Engineer: The target is a DUF4123 domain-containing protein from Enterobacterales, and its site spans helices, strands and loops. The binder is an antibody Fv.

Target sequence: MPEQHYAHRERVQLSEDSEILKLYALVDGIQYDRFFDEPLEEAAGVRSLFSLPEDKVLACAGPWLLDESDLSQEHLTKIRQLERNYPAVSWLISEQPFFTLARHFESSLRVSLPSKETGLFRFYDCRVLKMLPELLSSQQMTHLMKYAVRWIFLYEGKVSGYQIDRESLSVSMLRSYAENKEKS

Starting design: VH: EVQLVQSGAEVKKPGSSVKVSCKASGGTFSRDEISWVRQAPGQGLEWMGGIISIIGTTNYAQKFQGRVTITADESTSTAYMELSSLRSEDTAVYYCARSEDFIFDLIGPFESWGQGTLVTVSS VL: NFMLTQPHSVSESPGKTVTISCTRSSGSIDSPGLYWYQQRPGSAPTTVIYRGKKRASGVPDRFSGSIDSSSNSASLTISGLKTEDEADYYCQSYDLINEIRVFGGGTKLTVL

Predicted complex (target, then binder):
């Protein structure tokens, strides 16, 4: 049931402050394909973030942004199954429309390395996402979270994440908590 | 510039184990992928497995699953490969190789290679 | 799983051009993680081509890489052959699903 998911609960709690908040899932395409033995495909509310021609071969294996309001029940069920088994799903709570988030995160995928080569930043892999405070400066983290209110994910049985303080424009870690298995 | 220095050659008996070390200097060791690649006499390169210590990920080629263990010690910037239940077919030069900053490039090339370690398994 | 198939050996005279092929058995050759390595006798390998096409730093312009999607193959082309180019050449690709690396069988280049 979608209303029992931790990301739905957090969106509802934040919306009690009279904000119109949307829920998006960021999904690692490699891990999805590994779990289901089939790649993600574009559909209503399901879009690859790799839209540039040079990235086309990465499209199914890269990050996917999912608009929770447009997802079928089948997709929602599969994403929740994936999340419970692989560190492949994170959730963004945001006031922004889908296109704004998609462009922002797509522009954040390519980074300049010390070798002057261009690298692929895998912030959509929760193993990397968990380590962002050790990988990024405060300014870089604030930039990455520019259009999000909260960025939360299940990792090793605990819900973790980040929030941005609107007054100081600084990002802080949310206190982790265990995910309740009530509806077993 | 990252340099990889491996432990010296070893002669082993069948059924024993060998542990080869690879010490890195320079770079961002915990973020890098350190792989092990072997080359039997007159044969091609064969990827055995690799480790990315900052995210705790270790992957092995299916052929070596159950016999190879790859570990890393971040405090000394040293990776290890241990191969057990040695056979004469395991006689090879074993290389470590580094792919820079895996966090930002899932599928990078091996930018640096160790000098190789000859392991001879004789019956 | 997939295999990368290379000719066992190729030979050509100094000043001429040689092409070494690398054919992928399943999945696309144009997927991420395709590299070419050069290994001279008694030495560790070195990278010569990144992502099928891009020369590594310090590699001469006479080395080039290409992809042919219709035959599901990559090619390493060396023009203006020099005796110092005599080496073994390996292609390498990545299995995205299983997160493993796969080497081709290698090609011995002989320069007469």
């Amino acid at each position: 049931m979608p209303e029992q998911h931790y990301a739905h609960r957090e969106r509802v709690q934040l919306s009690e402050d009279s904000e119109i908040l949307k829920l998006y899932a960021l999904v690692d395409g490699i891990q999805y394909d590994r779990f289901f033995d089939e790649p993600l495909e574009e559909a209503a509310g399901v879009r690859s973030l790799f839209s540039l021609p040079e990235d086309k071969v990465l499209a199914c294996a890269g990050p996917w942004l999912l608009d929770e309001s447009d997802l079928s029940q089948e997709h929602l069920t599969k994403i929740r199954q994936l999340e419970r088994n692989y560190p492949a799903v994170s959730w963004l709570i945001s006031e922004q429309p889908f296109f704004t988030l998609a462009r922002h995160f797509e522009s954040s995928l390519r980074v300049s390395l010390p070798s002057k080569e261009t690298g692929l930043f895998r912030f959509y892999d929760c193993r990397v996402l968990k380590m962002l405070p050790e990988l990024l400066s405060s300014q870089q983290m604030t930039h990455l979270m520019k259009y999000a209110v909260r960025w939360i994910f299940l990792y090793e049985g605990k819900v973790s994440g980040y929030q941005i303080d609107r007054e100081s424009l600084s990002v802080s870690m949310l206190r982790s908590y265990a995910e309740n298995k009530e509806k077993s | 510039e990252v340099q990889l220095v491996q432990s010296g050659a070893e002669v082993k008996k069948p059924g024993s184990s060998v542990k080869v070390s690879c010490k890195a200097s320079g770079g961002t060791f915990s973020r890098d992928e350190i792989s092990w690649v072997r080359q039997a006499p007159g044969q091609g390169l064969e990827w055995m497995g690799g480790i990315i210590s900052i995210i705790g990920t270790t992957n092995y080629a299916q052929k070596f699953q159950g016999r190879v263990t790859i570990t890393a010690d971040e405090s000394t910037s040293t990776a290890y490969m241990e191969l057990s239940s040695l056979r004469s077919e395991d006689t090879a030069v074993y290389y470590c190789a580094r792919s820079e900053d895996f966090i930002f490039d899932l599928i990078g090339p091996f930018e640096s290679w160790g000098q190789g370690t000859l392991v001879t398994v004789s019956s | 799983n997939f295999m990368l198939t290379q000719p066992h050996s190729v030979s050509e005279s100094p000043g001429k051009t040689v092409t070494i092929s690398c054919t992928r058995s399943s999945g696309s050759i144009d997927s991420p993680g395709l590299y070419w390595y050069q290994q001279r006798p008694g030495s560790a390998p070195t990278t010569v081509i990144y992502r099928g096409k891009k020369r590594a730093s310090g590699v001469p312009d006479r080395f080039s890489g290409s992809i042919d999607s219709s035959s599901n193959s990559a090619s390493l082309t060396i023009s203006g052959l020099k005796t110092e180019d005599e080496a073994d050449y390996y292609c390498q690709s990545y299995d995205l699903i299983n997160e493993i690396r796969v080497f081709g069988g290698g090609t011995k280049l002989t320069v007469l």

Analyst: Every effect on binding here comes from a computed interface score rather than an experiment, and the structures are predictions too. Numbering is sequential along each chain, with antibody residues marked VH or VL.

Engineer: The opening round puts asparagine in place of VH Arg31 and aspartate in place of VH Thr57. What happens?

Analyst: It scores below the starting design, which remains the incumbent. VH Arg31 rests against target Leu135, and VH Thr57 hydrogen-bonds to target Arg127. The variant cannot be placed reliably, so its contacts are unknown and neither replacement can be singled out.

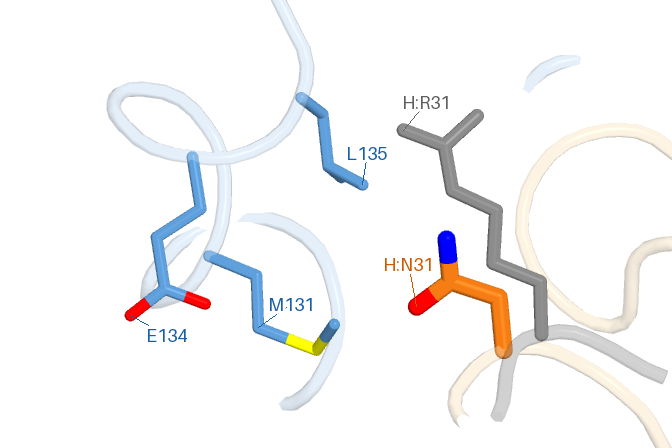
Asparagine in place of VH Arg31 near target Met131, Glu134 and Leu135, with the old side chain gray, the new one orange and target residues blue. Dashes in these pictures mark polar contacts in a single prediction; the description keeps to bonds found in a majority of the models.

Engineer: What about glycine in place of VH Ile103?

Analyst: That is inferior by the score. The isoleucine lies against target Val128 and Leu135, and its backbone hydrogen-bonds to that of target Arg122. The variant's placement is uncertain, but glycine probably sacrifices hydrophobic packing and loosens the CDR-H3 loop.

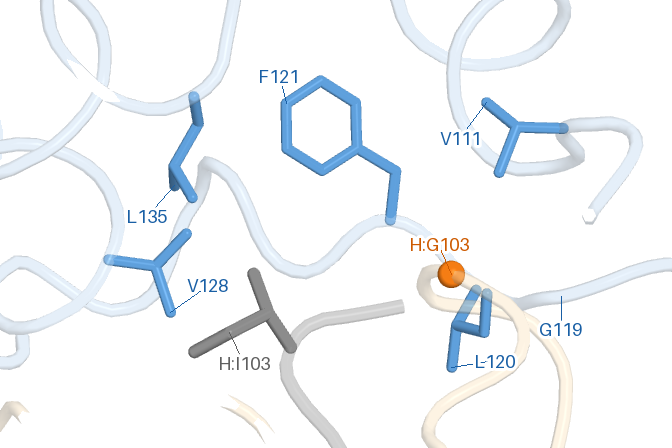
Glycine in place of VH Ile103, overlaid on the earlier pose, with target Phe121, Val128 and Leu135.

Engineer: And alanine in place of VH Ile55, with tyrosine in place of VL Glu99?

Analyst: The pair scores below the incumbent. VH Ile55 touches target Arg127, while VL Glu99 forms salt bridges with target Arg34 and Arg127. No dependable structure emerges. Alanine offers less surface and tyrosine lacks the negative charge, so either could be responsible.

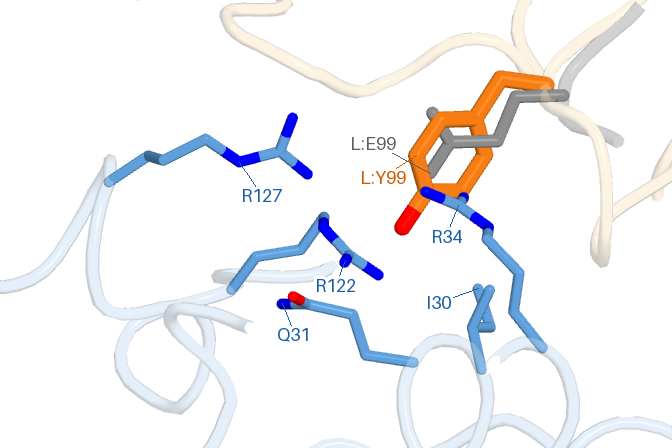
Tyrosine in place of VL Glu99, overlaid on the earlier pose, with target Arg34, Arg122 and Arg127.

Engineer: How does glutamine in place of VH Thr57 fare?

Analyst: It scores about level with the incumbent, and threonine stays. Whether glutamine keeps the hydrogen bond to target Arg127 is unclear because the modelled complex is unreliable, but the result suggests threonine is not essential.

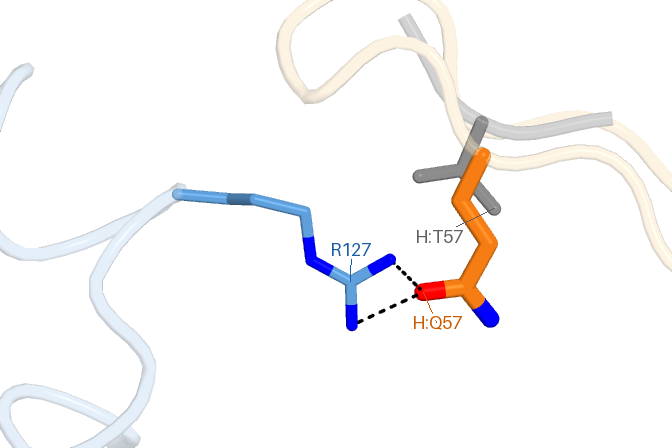
Glutamine in place of VH Thr57, beside target Arg127.

Engineer: Next come alanine in place of VH Glu100 and aspartate in place of VH Phe104.

Analyst: Together they are inferior by the score. VH Glu100 only grazes target Ser115, whereas VH Phe104 nestles among target Val111, Leu113 and Phe121, its backbone bonded to that of target Leu120. Burying a charge in that nonpolar patch is plausibly costly, though the new geometry is uncertain and the replacements are not separated.

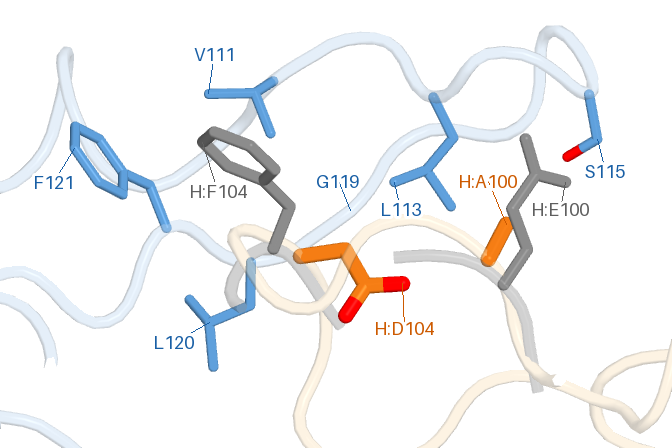
Aspartate in place of VH Phe104 and alanine in place of VH Glu100, with target Val111, Leu113, Ser115 and Phe121.

Engineer: What of tryptophan in place of VH Phe102 and lysine in place of VL Ile97?

Analyst: This design scores far above the incumbent and takes over. VH Phe102 has no lasting contact, but tryptophan reaches target Arg122, Arg127 and Val128, and its broad ring suits both arginine and nonpolar surfaces. VL Ile97 contacts target Asp33 and Arg34, while lysine instead forms a salt bridge with target Asp37. The antibody also shifts, and VH Leu106 moves from target Arg122 to Leu120. Either replacement, or both, may supply the gain.

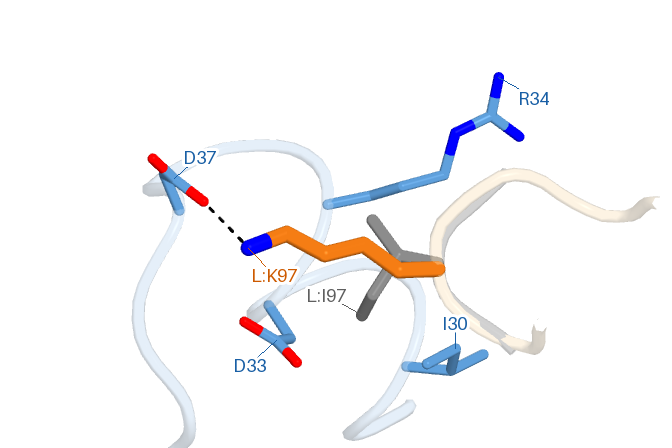
Lysine in place of VL Ile97, with target Ile30, Asp33, Arg34 and Asp37.

Engineer: On that background, what do leucine in place of VH Ile55 and glycine in place of VL Lys54 do?

Analyst: They score far below the incumbent. Glycine cannot keep the lysine's salt bridge to target Glu117, and leucine reshapes the side chain beside target Arg127. Without a trustworthy structure, both remain possible causes.

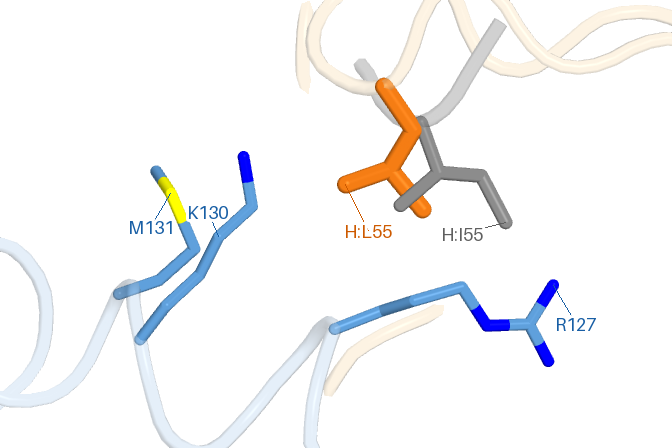
Leucine in place of VH Ile55, with target Arg127, Lys130 and Met131.

Engineer: Suppose leucine in place of VH Ile55 comes with leucine in place of VH Phe104.

Analyst: The result is far inferior by the score. VH Leu55 still meets target Arg127 and adds Val128, VH Leu104 keeps the phenylalanine's partners, and contacts appear elsewhere with target Ser115 and Glu117. However, VH Trp102 leaves target Val128, and VH Ile103 loses its backbone bond to target Arg122. Those losses may matter, but the contacts do not clearly explain so large a drop.

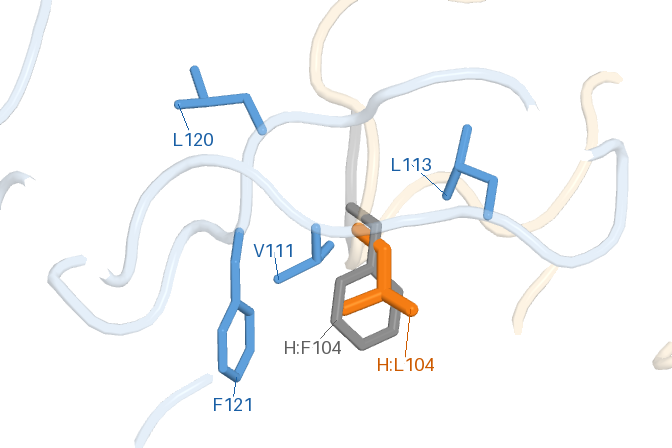
Leucine in place of VH Phe104, with target Val111, Leu113, Leu120 and Phe121.

Engineer: And threonine in place of VH Arg31, plus glycine in place of VH Glu100?

Analyst: That round scores below the incumbent, where VH Arg31 brushes target Leu135 and VH Glu100 now hydrogen-bonds to target Ser115. Neither new residue holds a stable contact, and the backbone bond between VH Asp105 and target Leu120 disappears, perhaps because glycine makes the loop more flexible.

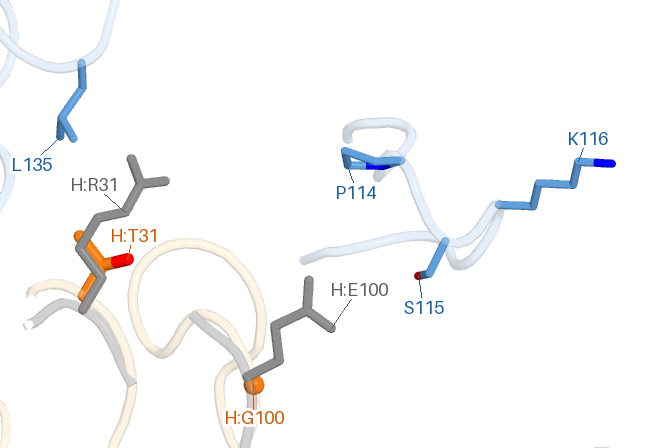
Glycine in place of VH Glu100 and threonine in place of VH Arg31, with target Ser115 and Leu135.

Engineer: What follows from glycine in place of VH Phe104 and serine in place of VH Pro109?

Analyst: By the score, the variant is far inferior. Glycine removes the side chain covering target Val111, Leu113 and Phe121. The proline only skims target Lys116 but may stiffen the loop. Lost packing and added flexibility are both plausible, though the variant's position is unresolved.

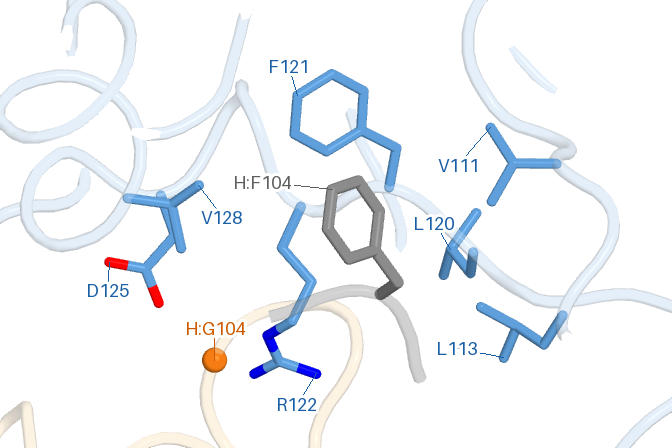
Glycine in place of VH Phe104, overlaid on the earlier pose, with target Val111, Leu113 and Phe121.

Engineer: How about tryptophan in place of VH Ile103 and methionine in place of VL Leu96?

Analyst: They score far below the incumbent. VH Ile103 fits against target Phe121, Val128 and Leu135, and VL Leu96 against target Ile30. Tryptophan may be too bulky here, but there is no reliable structure to show it, and methionine could share the blame.

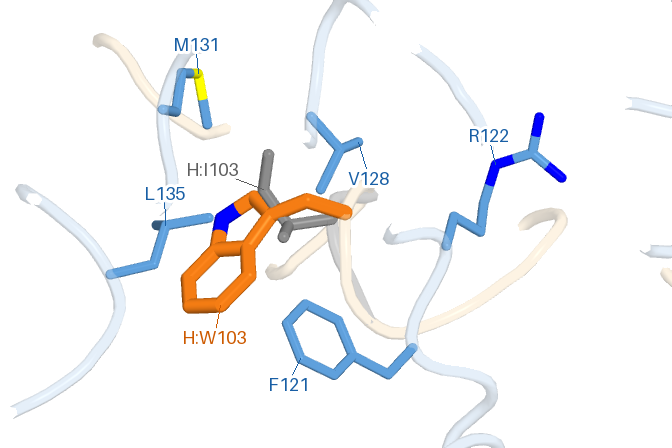
Tryptophan in place of VH Ile103, with target Phe121, Arg122, Val128 and Leu135.

Engineer: What does leucine in place of VH Phe104 do alone?

Analyst: It is superior by the score and is carried forward. Leucine retains the packing with target Val111, Leu113 and Phe121 and the backbone bond to target Leu120, while VH Asp105 gains contact with target Leu113. The patch seems to want a hydrophobic side chain without needing a ring. This design differs from the earlier double-leucine variant only at VH position 55, which implicates leucine there in that drop.

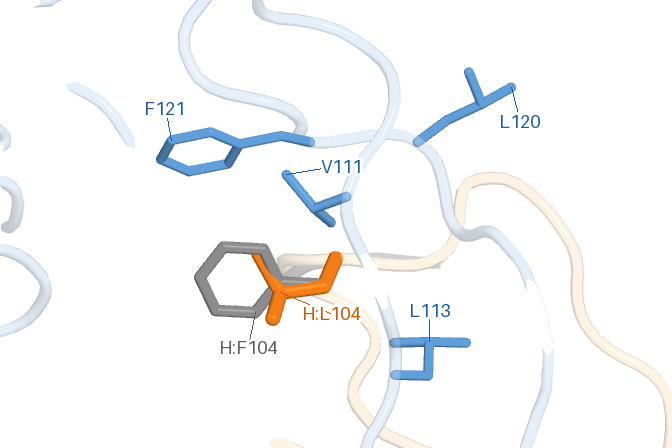
Leucine in place of VH Phe104, among target Val111, Leu113, Leu120 and Phe121.

Engineer: Then asparagine in place of VH Asp105, with arginine in place of VH Gly108?

Analyst: The pair scores above the incumbent, and both are kept. Arginine forms a salt bridge with target Glu117, where glycine has no consistent partner. Asparagine gives up target Leu113, keeps the backbone bond to target Leu120 and adds a backbone hydrogen bond with target Arg122.

Elsewhere, VH Arg31, VH Thr57 and VL Lys97 pick up target Leu135, Arg127 and Asp33, respectively, while VH Glu100, Trp102 and Leu106 lose their respective contacts with target Ser115, Arg127 and Ile30. The new charge pair is a plausible contributor, but its effect is not isolated.

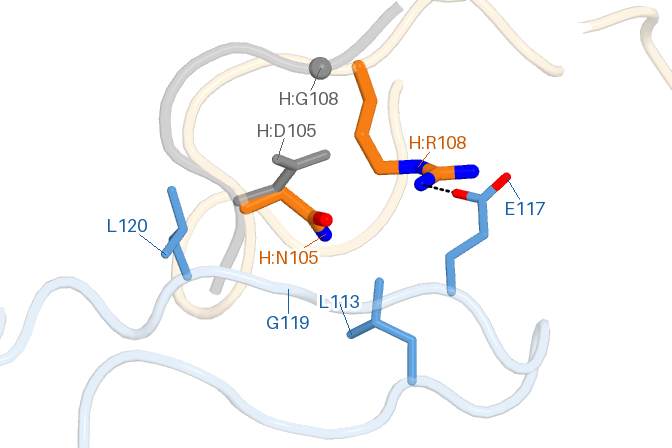
Asparagine in place of VH Asp105 and arginine in place of VH Gly108, with target Leu113, Glu117 and Leu120.

Engineer: And tryptophan in place of VH Ile54, with glutamine in place of VH Ile55?

Analyst: That scores far below the incumbent. The new residues still touch target Met131 and Arg127, respectively. Yet VH Thr57 loses its hydrogen bond to target Arg127, and VH Trp102 and Asn105 lose theirs to target Arg122. Added bulk or polarity in CDR-H2 may disturb the neighbouring fit.

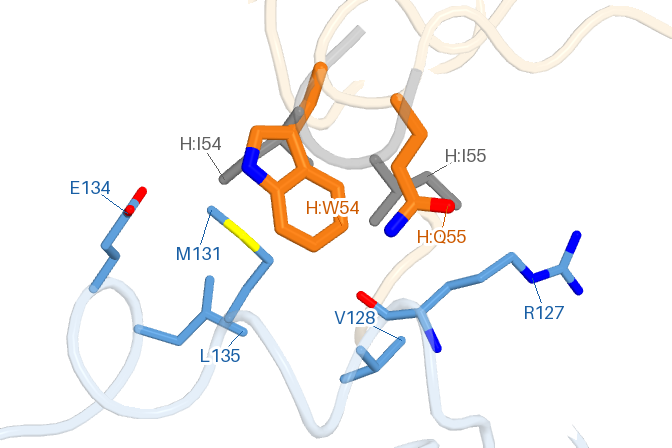
Tryptophan in place of VH Ile54 and glutamine in place of VH Ile55, with target Arg127 and Met131.

Engineer: Which design is best overall?

Analyst: The one carrying VH Trp102, Leu104, Asn105 and Arg108 with VL Lys97. It scores far above the start, and its interface is predicted with confidence.

Its sequence: VH: EVQLVQSGAEVKKPGSSVKVSCKASGGTFSRDEISWVRQAPGQGLEWMGGIISIIGTTNYAQKFQGRVTITADESTSTAYMELSSLRSEDTAVYYCARSEDWILNLIRPFESWGQGTLVTVSS VL: NFMLTQPHSVSESPGKTVTISCTRSSGSIDSPGLYWYQQRPGSAPTTVIYRGKKRASGVPDRFSGSIDSSSNSASLTISGLKTEDEADYYCQSYDLKNEIRVFGGGTKLTVL

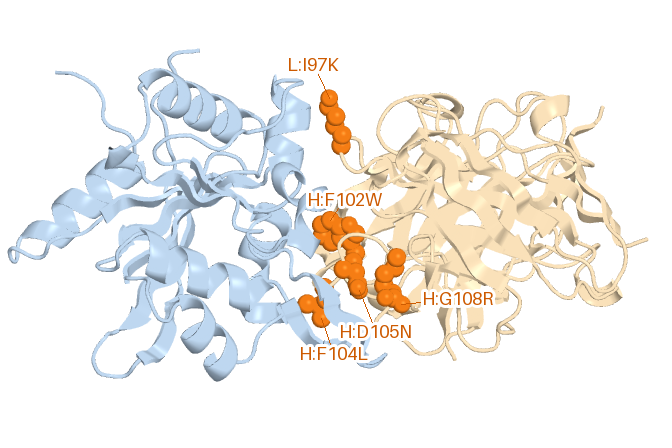
The whole final complex, with the target pale blue, the binder pale orange and side chains that differ from the start as orange spheres.

Engineer: So what does this target want from a binder?

Analyst: The predictions favor a CDR-H3 whose backbone pairs with target Leu120 and Arg122 while hydrophobic side chains cover the adjacent surface: tryptophan at VH 102, isoleucine at VH 103 and leucine at VH 104. Around that core they favor complementary charges, with VH Arg108 and VL Lys54 facing target Glu117, VL Lys97 facing target Asp33 and Asp37, and VL Glu99 facing target Arg34 and Arg127. The support for VH Trp102, Asn105 and Arg108 and VL Lys97 comes only from paired replacements.

They also favor keeping VH Ile54 and Ile55 against target Met131 and Arg127, and avoiding glycine at VH 103 or leucine at VH 55. Less certainly, they argue against tryptophan at VH 103, aspartate or glycine at VH 104, and removing the surrounding salt bridges.